# Design review: a minibinder against a MarR family regulator

The target was a DNA-binding transcriptional regulator of the MarR family from Alphaproteobacteria, and the sequence used may represent one domain of the protein.

Target sequence: MTASGTAHVSQAAEAALDEGEQAVKRMKRNWPFYWISRVNGRYVQVLERRLKPIDLDMPRWRVLMSLHEDGYLSVSEIADYCVLKLNTATKIVQRMLADGLVTTRVRPTDGRVTEVTLTPRGDEMRRRALMEADKILAASFINISSEELAALNGLLEKVFDRLGEI

The starting design was a helical minibinder of 77 residues. It had no reliably predicted position on the target, so none of its side chains could be assigned a partner.

Starting sequence: MDELEREAERLARRLQASRDEDEQDELLLEIYRSFARNLARADRREARDITDLDFVIADKMTPKQLSRFIEIQRAAQ

Here is the predicted structure of the unmutated complex.
């Protein structure tokens, strides 16, 4: 009885389990967030390694990039740009103030708002880090056409906007 | 891999020595074609080694050359 019951679990059961594993793999590979998550994870790992020798990390890099685009932002606006919680962005900005990468001013149009901007040292760090990001772009997008890149960016932006409405 | 490395280093040295923008564009295109060709037929280990070499070569480019290299990659598709 036990040997017979165990025996019928042999090839047919192993095949069924393997088919189930292959079906799960196919489902994951068809889900766009599976790829988005994995691409971002590898990008972050590579960029962290490239930034470490210049004493920069991903949190501070993301803030540097937000300030490059818009020049003067409140901590709340930095948090929105970086898709971070406000308390997280506050901690990062405080470290960057202490490191001399950013400085603050009162917003000219609203005296209740404190704006953050890059110092000359912060801007130099941003430029060095951007070169490292560009090297990753060159290496990772080899054999990706400008049409494919534009389509990818367009689709990602649509999804990003949609997620913000949910 | 030794052949790609020697070719890539030769092209990078010529790129660094060039003062002619048209020549630099031709060298950047040659670098792209060399890497794209080798990557297309590489297994997983080879692809990793090729990518590491890509960074070594990119480290020798100026910011302008790197930006131009990216433009050339896109146009070559």
């Amino acid at each position: 009885m036990t040997a017979s019951g165990t025996a019928h679990v042999s090839q047919a059961a192993e095949a069924a389990l393997d088919e189930g594993e292959q079906a799960v793999k196919r489902m994951k590979r068809n889900w766009p967030f599976y790829w988005i998550s994995r691409v971002n994870g590898r990008y972050v790992q590579v960029l962290e390694r490239r930034l470490k020798p210049i004493d920069l990390d991903m949190p501070r890099w993301r803030v540097l990039m937000s300030l490059h685009e818009d020049g003067y932002l409140s901590v709340s606006e930095i948090a929105d740009y970086c898709v971070l919680k406000l308390n997280t962005a506050t901690k990062i900005v405080q470290r960057m103030l202490a490191d001399g990468l950013v400085t603050t001013r009162v917003r000219p149009t609203d005296g209740r708002v404190t704006e953050v901007t890059l110092t000359p040292r912060g801007d130099e760090m941003r430029r060095r880090a951007l070169m490292e990001a560009d090297k990753i772009l060159a290496a990772s997008f080899i054999n990706i056409s400008s049409e494919e890149l534009a389509a990818l960016n367009g689709l990602l932006e649509k999804v990003f906007d949609r997620l913000g409405e949910i | 891999m030794d052949e790609l490395e020697r070719e890539a280093e030769r092209l990078a040295r010529r790129l660094q020595a060039s003062r002619d923008e048209d020549e630099q564009d031709e060298l950047l295109l040659e670098i792209y074609r060399s890497f794209a060709r080798n990557l297309a037929r590489a297994d997983r280990r080879e692809a990793r080694d090729i990518t590491d070499l890509d960074f070594v070569i990119a480290d020798k480019m100026t910011p302008k050359q790197l930006s131009r290299f990216i433009e050339i990659q896109r146009a070559a598709q």

Nothing was measured in the lab: the structures were predicted, and each effect was judged by a computed score.

## Side chains across binder helices 2, 3 and 4

The first design, F55V/R74V, was disfavored by the calculation relative to the start. It replaced an aromatic ring on binder helix 3 and a long cationic side chain on helix 4 with valines, which offer less surface and are less suited to a helix. Neither version had a dependable placement on the target, so contacts could not explain the result.

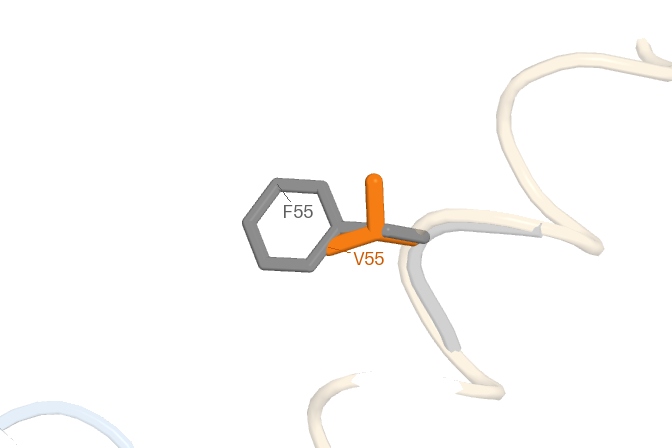
F55V is shown with the old binder laid onto the new pose, the old side chain in gray and the new in orange; target residues, blue in close-ups, are too distant to be drawn here. In every panel, a dashed line is a polar contact in that particular model; the text goes by what most predictions agree on, which may be fewer bonds.

Y32F/L66F was also inferior to the start by the score. The change on binder helix 2 removed the tyrosine hydroxyl, while that on helix 4 put a bulkier ring in place of leucine. The binder's position remained unresolved, and the cost could not be assigned to either change.

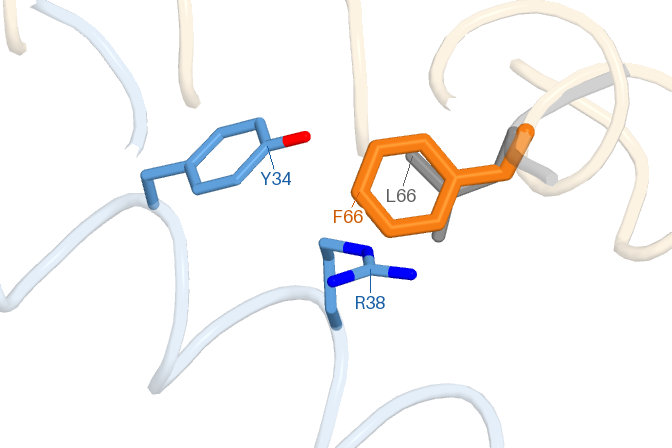
L66F is shown with target Y34 and R38, the old binder laid onto the new pose.

The calculation disfavored Y32F/F35P, in which both changes fell on binder helix 2. Proline lacks the backbone hydrogen that a helix uses for hydrogen bonding, so a disturbed helix was a plausible cause. There were no trustworthy contacts to examine, however, and Y32F was never tried alone.

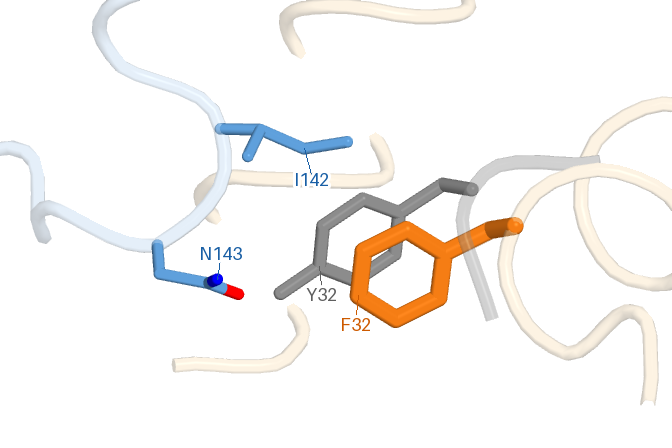
Y32F is shown with target I142 and N143.

F35Y/L66S came out inferior by the score, leaving the start as the running best. Both changes made hydrophobic binder positions more polar, adding a hydroxyl to the ring on helix 2 and shrinking the leucine on helix 4 to serine. Poorer packing may have followed, but the predicted complex was too uncertain to show it.

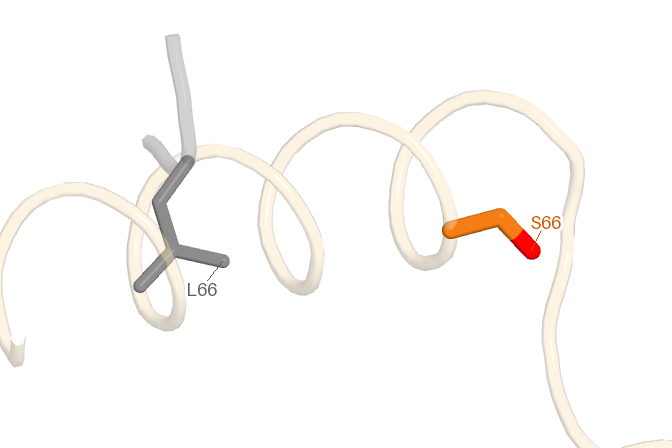
L66S is shown with the old binder laid onto the new pose and no target residue near enough to draw.

## Binder helix 3 and its neighbors

The single change D54F was strongly favored by the calculation. Where the aspartate version had no settled placement, the new phenylalanine on binder helix 3 lay against target A138 and A139. Adjacent alanines make a low, nonpolar patch on a helix, which a ring can cover but which offers a carboxylate nothing in return for shedding its water. That match probably explained the gain. D54F became the running best and was carried forward.

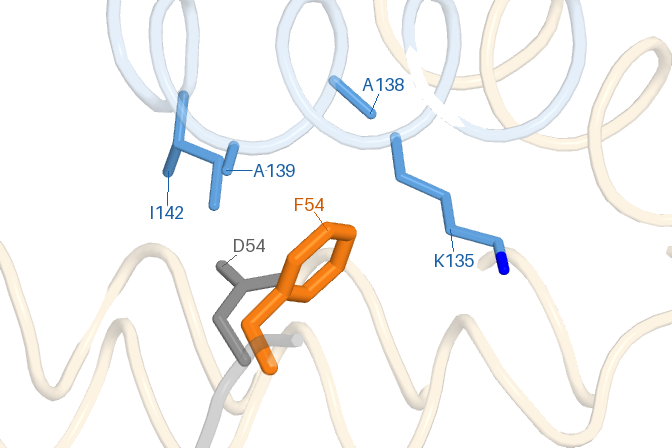
D54F is shown with target K135, A138, A139 and I142.

On that background, Y32N/A58E was far inferior by the score. Binder Y32 had rested against target I142, whereas the shorter asparagine made no lasting contact, and binder F35 met I142 instead. Glutamate at binder position 58 touched target K135 as the alanine had, with no salt bridge despite the opposite charges. Binder F54 also lost its packing on both target alanines, and binder L66 lost target D134. The pair appeared to have shifted the interface, though the share of each change was unknown.

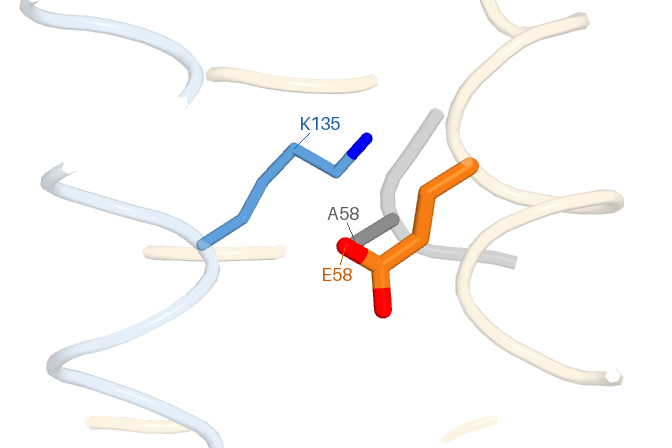
A58E is shown beside target K135.

The calculation heavily disfavored E26A/L66R. Binder E26 had made no consistent contact, but L66 had nestled against target M131, D134 and K135, and after the changes the binder could no longer be placed reliably. Leucine suits a surface made of methionine and the carbon stems of charged residues, while arginine would bring a positive charge near K135. L66R was thus the likelier cause, although it was not isolated.

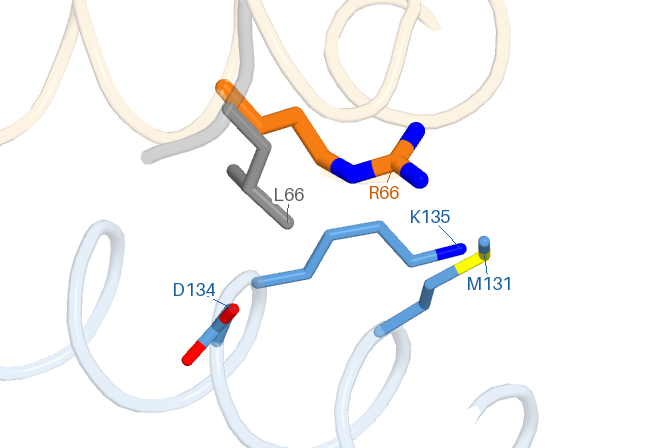
L66R is shown with target M131, D134 and K135.

F54Y/F55E proved far inferior to the running best by the score. Tyrosine at binder position 54 still covered target A138 and A139 and also reached I142. Binder F55 had spanned target R50, K135, I136 and A139; the glutamate formed a salt bridge with R50 but kept only A139 as a packing partner. Elsewhere, binder Y32, L66 and F69 lost their packing on target I142, D134 and A138, respectively, while binder Q77 gained hydrogen bonds to the backbone of target F141 and N143. The new polar contacts apparently could not make up for the lost nonpolar ones, and the effect of the tyrosine alone stayed open.

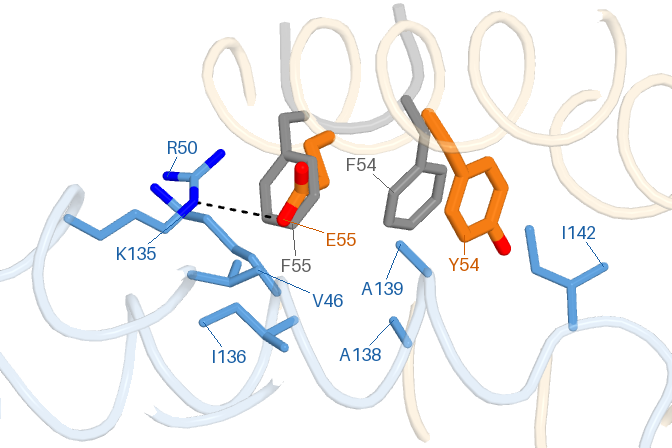
F54Y/F55E is shown with target residues including R50, K135, I136, A138, A139 and I142.

D59Y was sharply disfavored by the calculation. Binder D59 had formed salt bridges with target R50 and K135, despite lying near the like charge of target E132. With tyrosine there, the prediction no longer settled on a binding position. Because this change was made alone, it gave good grounds to infer that pairing with the target's basic side chains mattered more than any repulsion from E132, although the ring's bulk may have added to the cost.

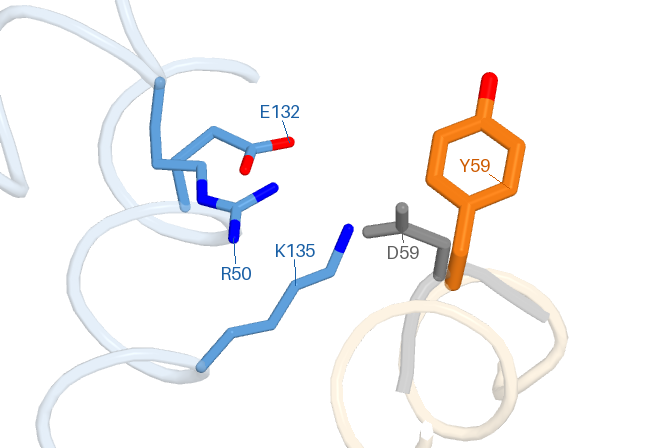
D59Y is shown with target R50, E132 and K135.

## The rim of the interface

S67R was neither favored nor disfavored by the calculation, and it was not kept. The serine on binder helix 4 had no persistent partner, and the arginine only grazed target D134. A salt bridge was chemically possible but did not appear, which suggested that this position lay too far toward the solvent to contribute much.

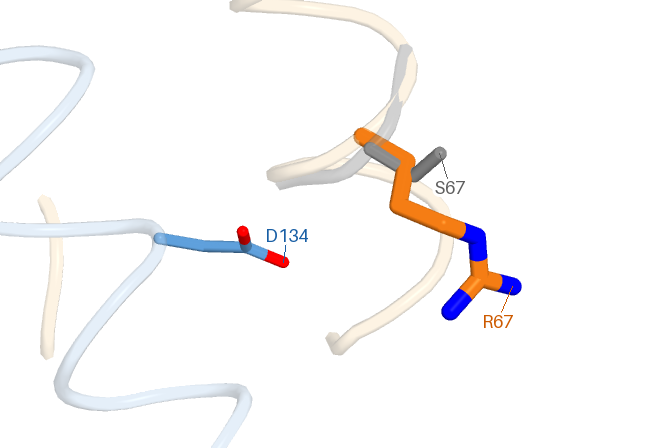
S67R is shown beside target D134.

D22A/T51L was superior to the running best by the score. Binder position 22, on helix 2, made no regular target contact as either aspartate or alanine. On helix 3, T51 had brushed target A139, and the leucine brushed both A139 and I142. Binder Q77 gained hydrogen bonds to the backbone of target F141 and N143, while binder Y32 lost its packing on I142. Leucine may have suited the nonpolar rim, and alanine may have steadied its helix, but these light contacts did not establish which change helped. Both were carried forward with D54F in the new running best.

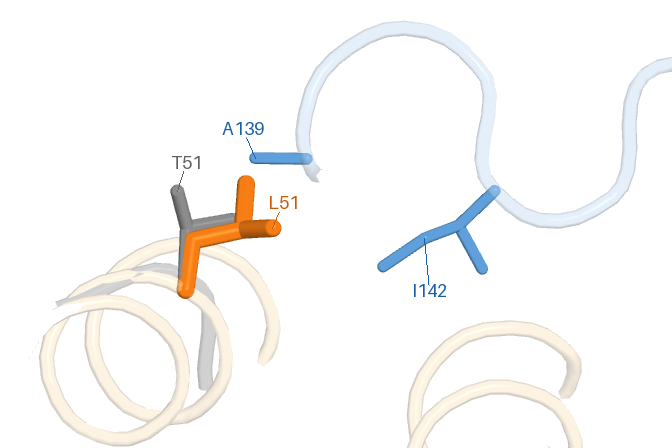
T51L is shown with target A139 and I142.

Against that design, the calculation strongly disfavored Y32M/R74I. Binder Y32 had only skimmed target I142 and N143, and methionine kept a faint contact with I142. Binder R74 had made a backbone hydrogen bond with target S146, which gave way to glancing contacts between the isoleucine and target S146 and L149. Hydrogen bonds also disappeared between binder A36 and target N143, and between binder Q77 and target F141 and N143. Binder F35 and F54 gained packing on target I142, as did binder Q73 on target F141, but this seemed a poor exchange for the polar attachments around the target's loop at residues 142 to 145.

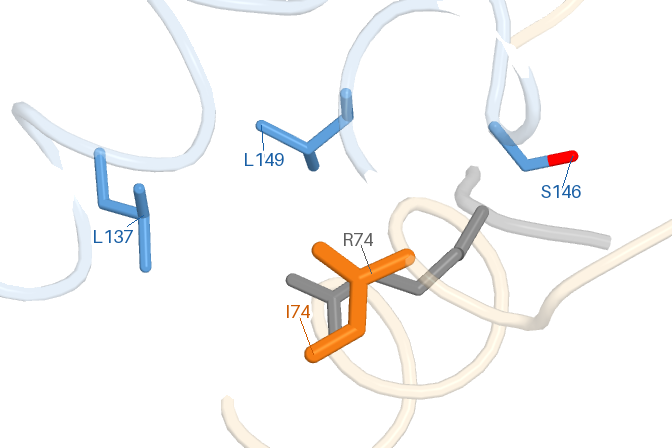
R74I is shown with target L137, S146 and L149.

## The aromatic pair and the binder's C-terminus

By the score, F55E/A58V was far inferior to the running best. The glutamate leaned on target R50 and formed a salt bridge with it, but gave up the ring's contacts with target K135, I136 and A139. Valine at binder position 58 met K135 just as alanine had. Binder Y32 gained a hydrogen bond to the backbone of target N143 and binder F54 reached target I142, while binder Q77 lost its bond to target F141. Both designs containing F55E had now fared badly, suggesting that a charge pair was no substitute for the ring's broad coverage, though each carried a second change.

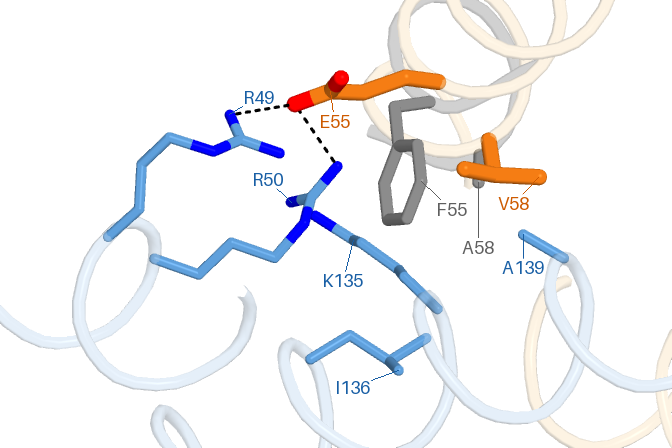
F55E/A58V is shown with target R49, R50, K135, I136 and A139.

F55A/Q77F was disfavored by the calculation by a wide margin. Alanine at binder position 55 scarcely reached target R50 and lost the ring's other partners. The binder's terminal Q77 had lain along target residues I142 to S145, hydrogen bonding to the backbone of F141, N143 and I144. Phenylalanine, whose side chain cannot make those bonds, rested on target S145 and E147 instead. Binder I70 picked up target A138, but both changed positions had lost substantial contacts, and either could have accounted for the drop.

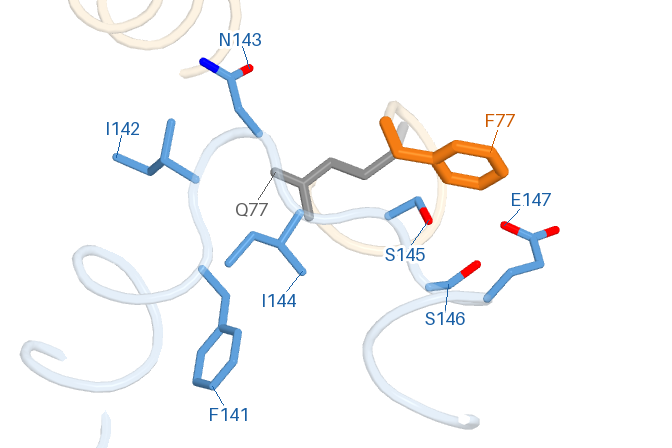
Q77F is shown with the target stretch from F141 to E147.

F54I alone was greatly inferior by the score. Isoleucine contacted target A139 and I142, leaving A138, which the phenylalanine had covered. Binder Q73 lost its packing on A138 and its hydrogen bond to target F141, and binder A36 lost its bond to target N143. New packing of binder Y32 and F35 on target I142, and of binder I70 on A138, did not compensate. Hydrophobicity alone therefore seemed insufficient at position 54, where a flat ring probably seated the binder better than a branched side chain.

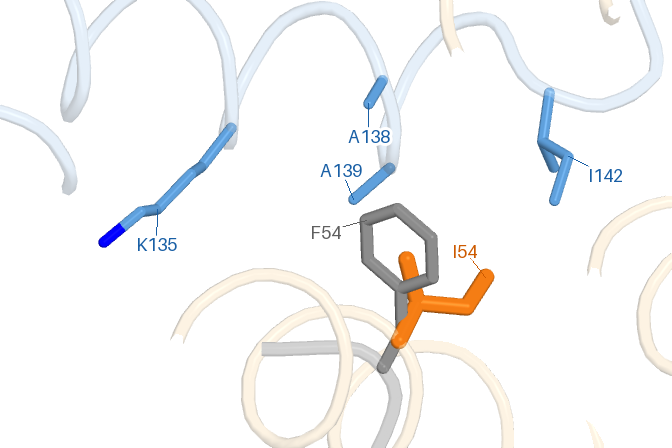
F54I is shown with target K135, A138, A139 and I142.

## The two ends of binder helix 4

The calculation disfavored Q73I. The binder's glutamine had packed against target A138 and hydrogen bonded to the backbone of A138 and F141, whereas isoleucine made only marginal contact with A138. Binder F69 lost A138 too, and binder Q77 lost its bond to F141 and its packing on target N143. In return, binder Y32 and F54 gained packing on target I142, and Y32 bonded to the N143 backbone. The amide appeared useful because it could engage exposed backbone at the end of the target helix, which a hydrocarbon cannot do.

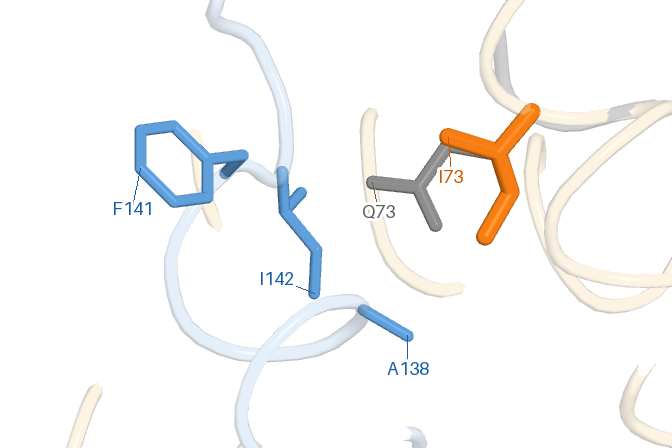
Q73I is shown with target A138, F141 and I142.

T62Y/P63I was far inferior by the score. Binder T62, in the loop before helix 4, had lightly touched target M131, and tyrosine held no stable contact. Isoleucine at binder position 63 sat against M131 as proline had, and binder Q77 lost its hydrogen bond to target N143. These modest differences did not explain so large a drop. Threonine followed by proline often caps and starts a helix, so the pair may have helped position helix 4.

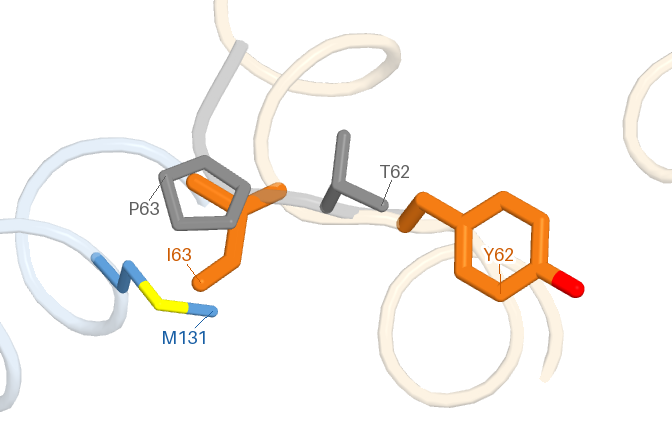
T62Y/P63I is shown with target M131.

## The interface as a whole

The best design of the series was D22A/T51L/D54F. It was far superior to the start by the score, and its interface was predicted with confidence.

Final sequence: MDELEREAERLARRLQASRDEAEQDELLLEIYRSFARNLARADRREARDILDLFFVIADKMTPKQLSRFIEIQRAAQ

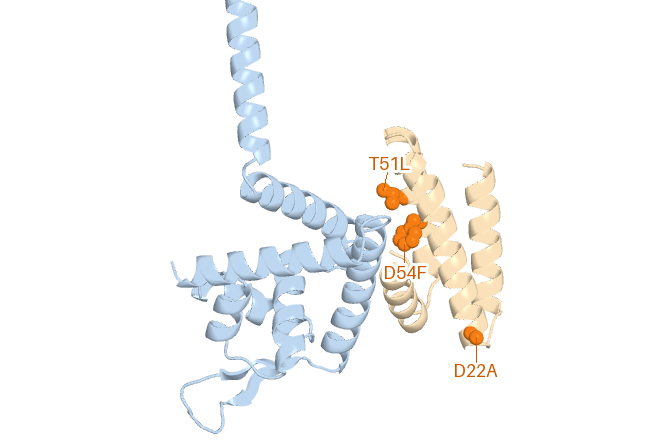
The whole final complex is shown with the target in pale blue, the binder in pale orange and the side chains that differ from the start as orange spheres.

The predictions favored a binder that covered the target helix from M131 to F141 with nonpolar side chains. The clearest preference was for phenylalanine at binder position 54, over target A138 and A139. Paired changes also supported phenylalanine at 55, across target R50, K135, I136 and A139, and leucine at 66, against target M131, D134 and K135. Binder A58 and P63 added to this surface, as did L39, F69 and I70, which were never varied. Binder A22 and L51 were favored together.

Around that surface, the predictions favored specific polar partners: aspartate at binder position 59 for target R50 and K135, and glutamine at 73 for the backbone at the end of the target helix. Binder A36, R74 and Q77 extended the hydrogen bonding along the adjoining target loop to S146, although their individual contributions were not isolated.

For better predicted binding, the changes to avoid were aspartate or isoleucine at binder position 54, tyrosine at 59 and isoleucine at 73. With less certainty, the same held for small or charged residues at 55, replacements for leucine at 66, hydrophobic residues at 74 and 77, and loss of the threonine and proline leading into helix 4. A new salt bridge or extra packing on target I142 did not rescue designs that gave up the aromatic coverage or the hydrogen bonds to the target backbone.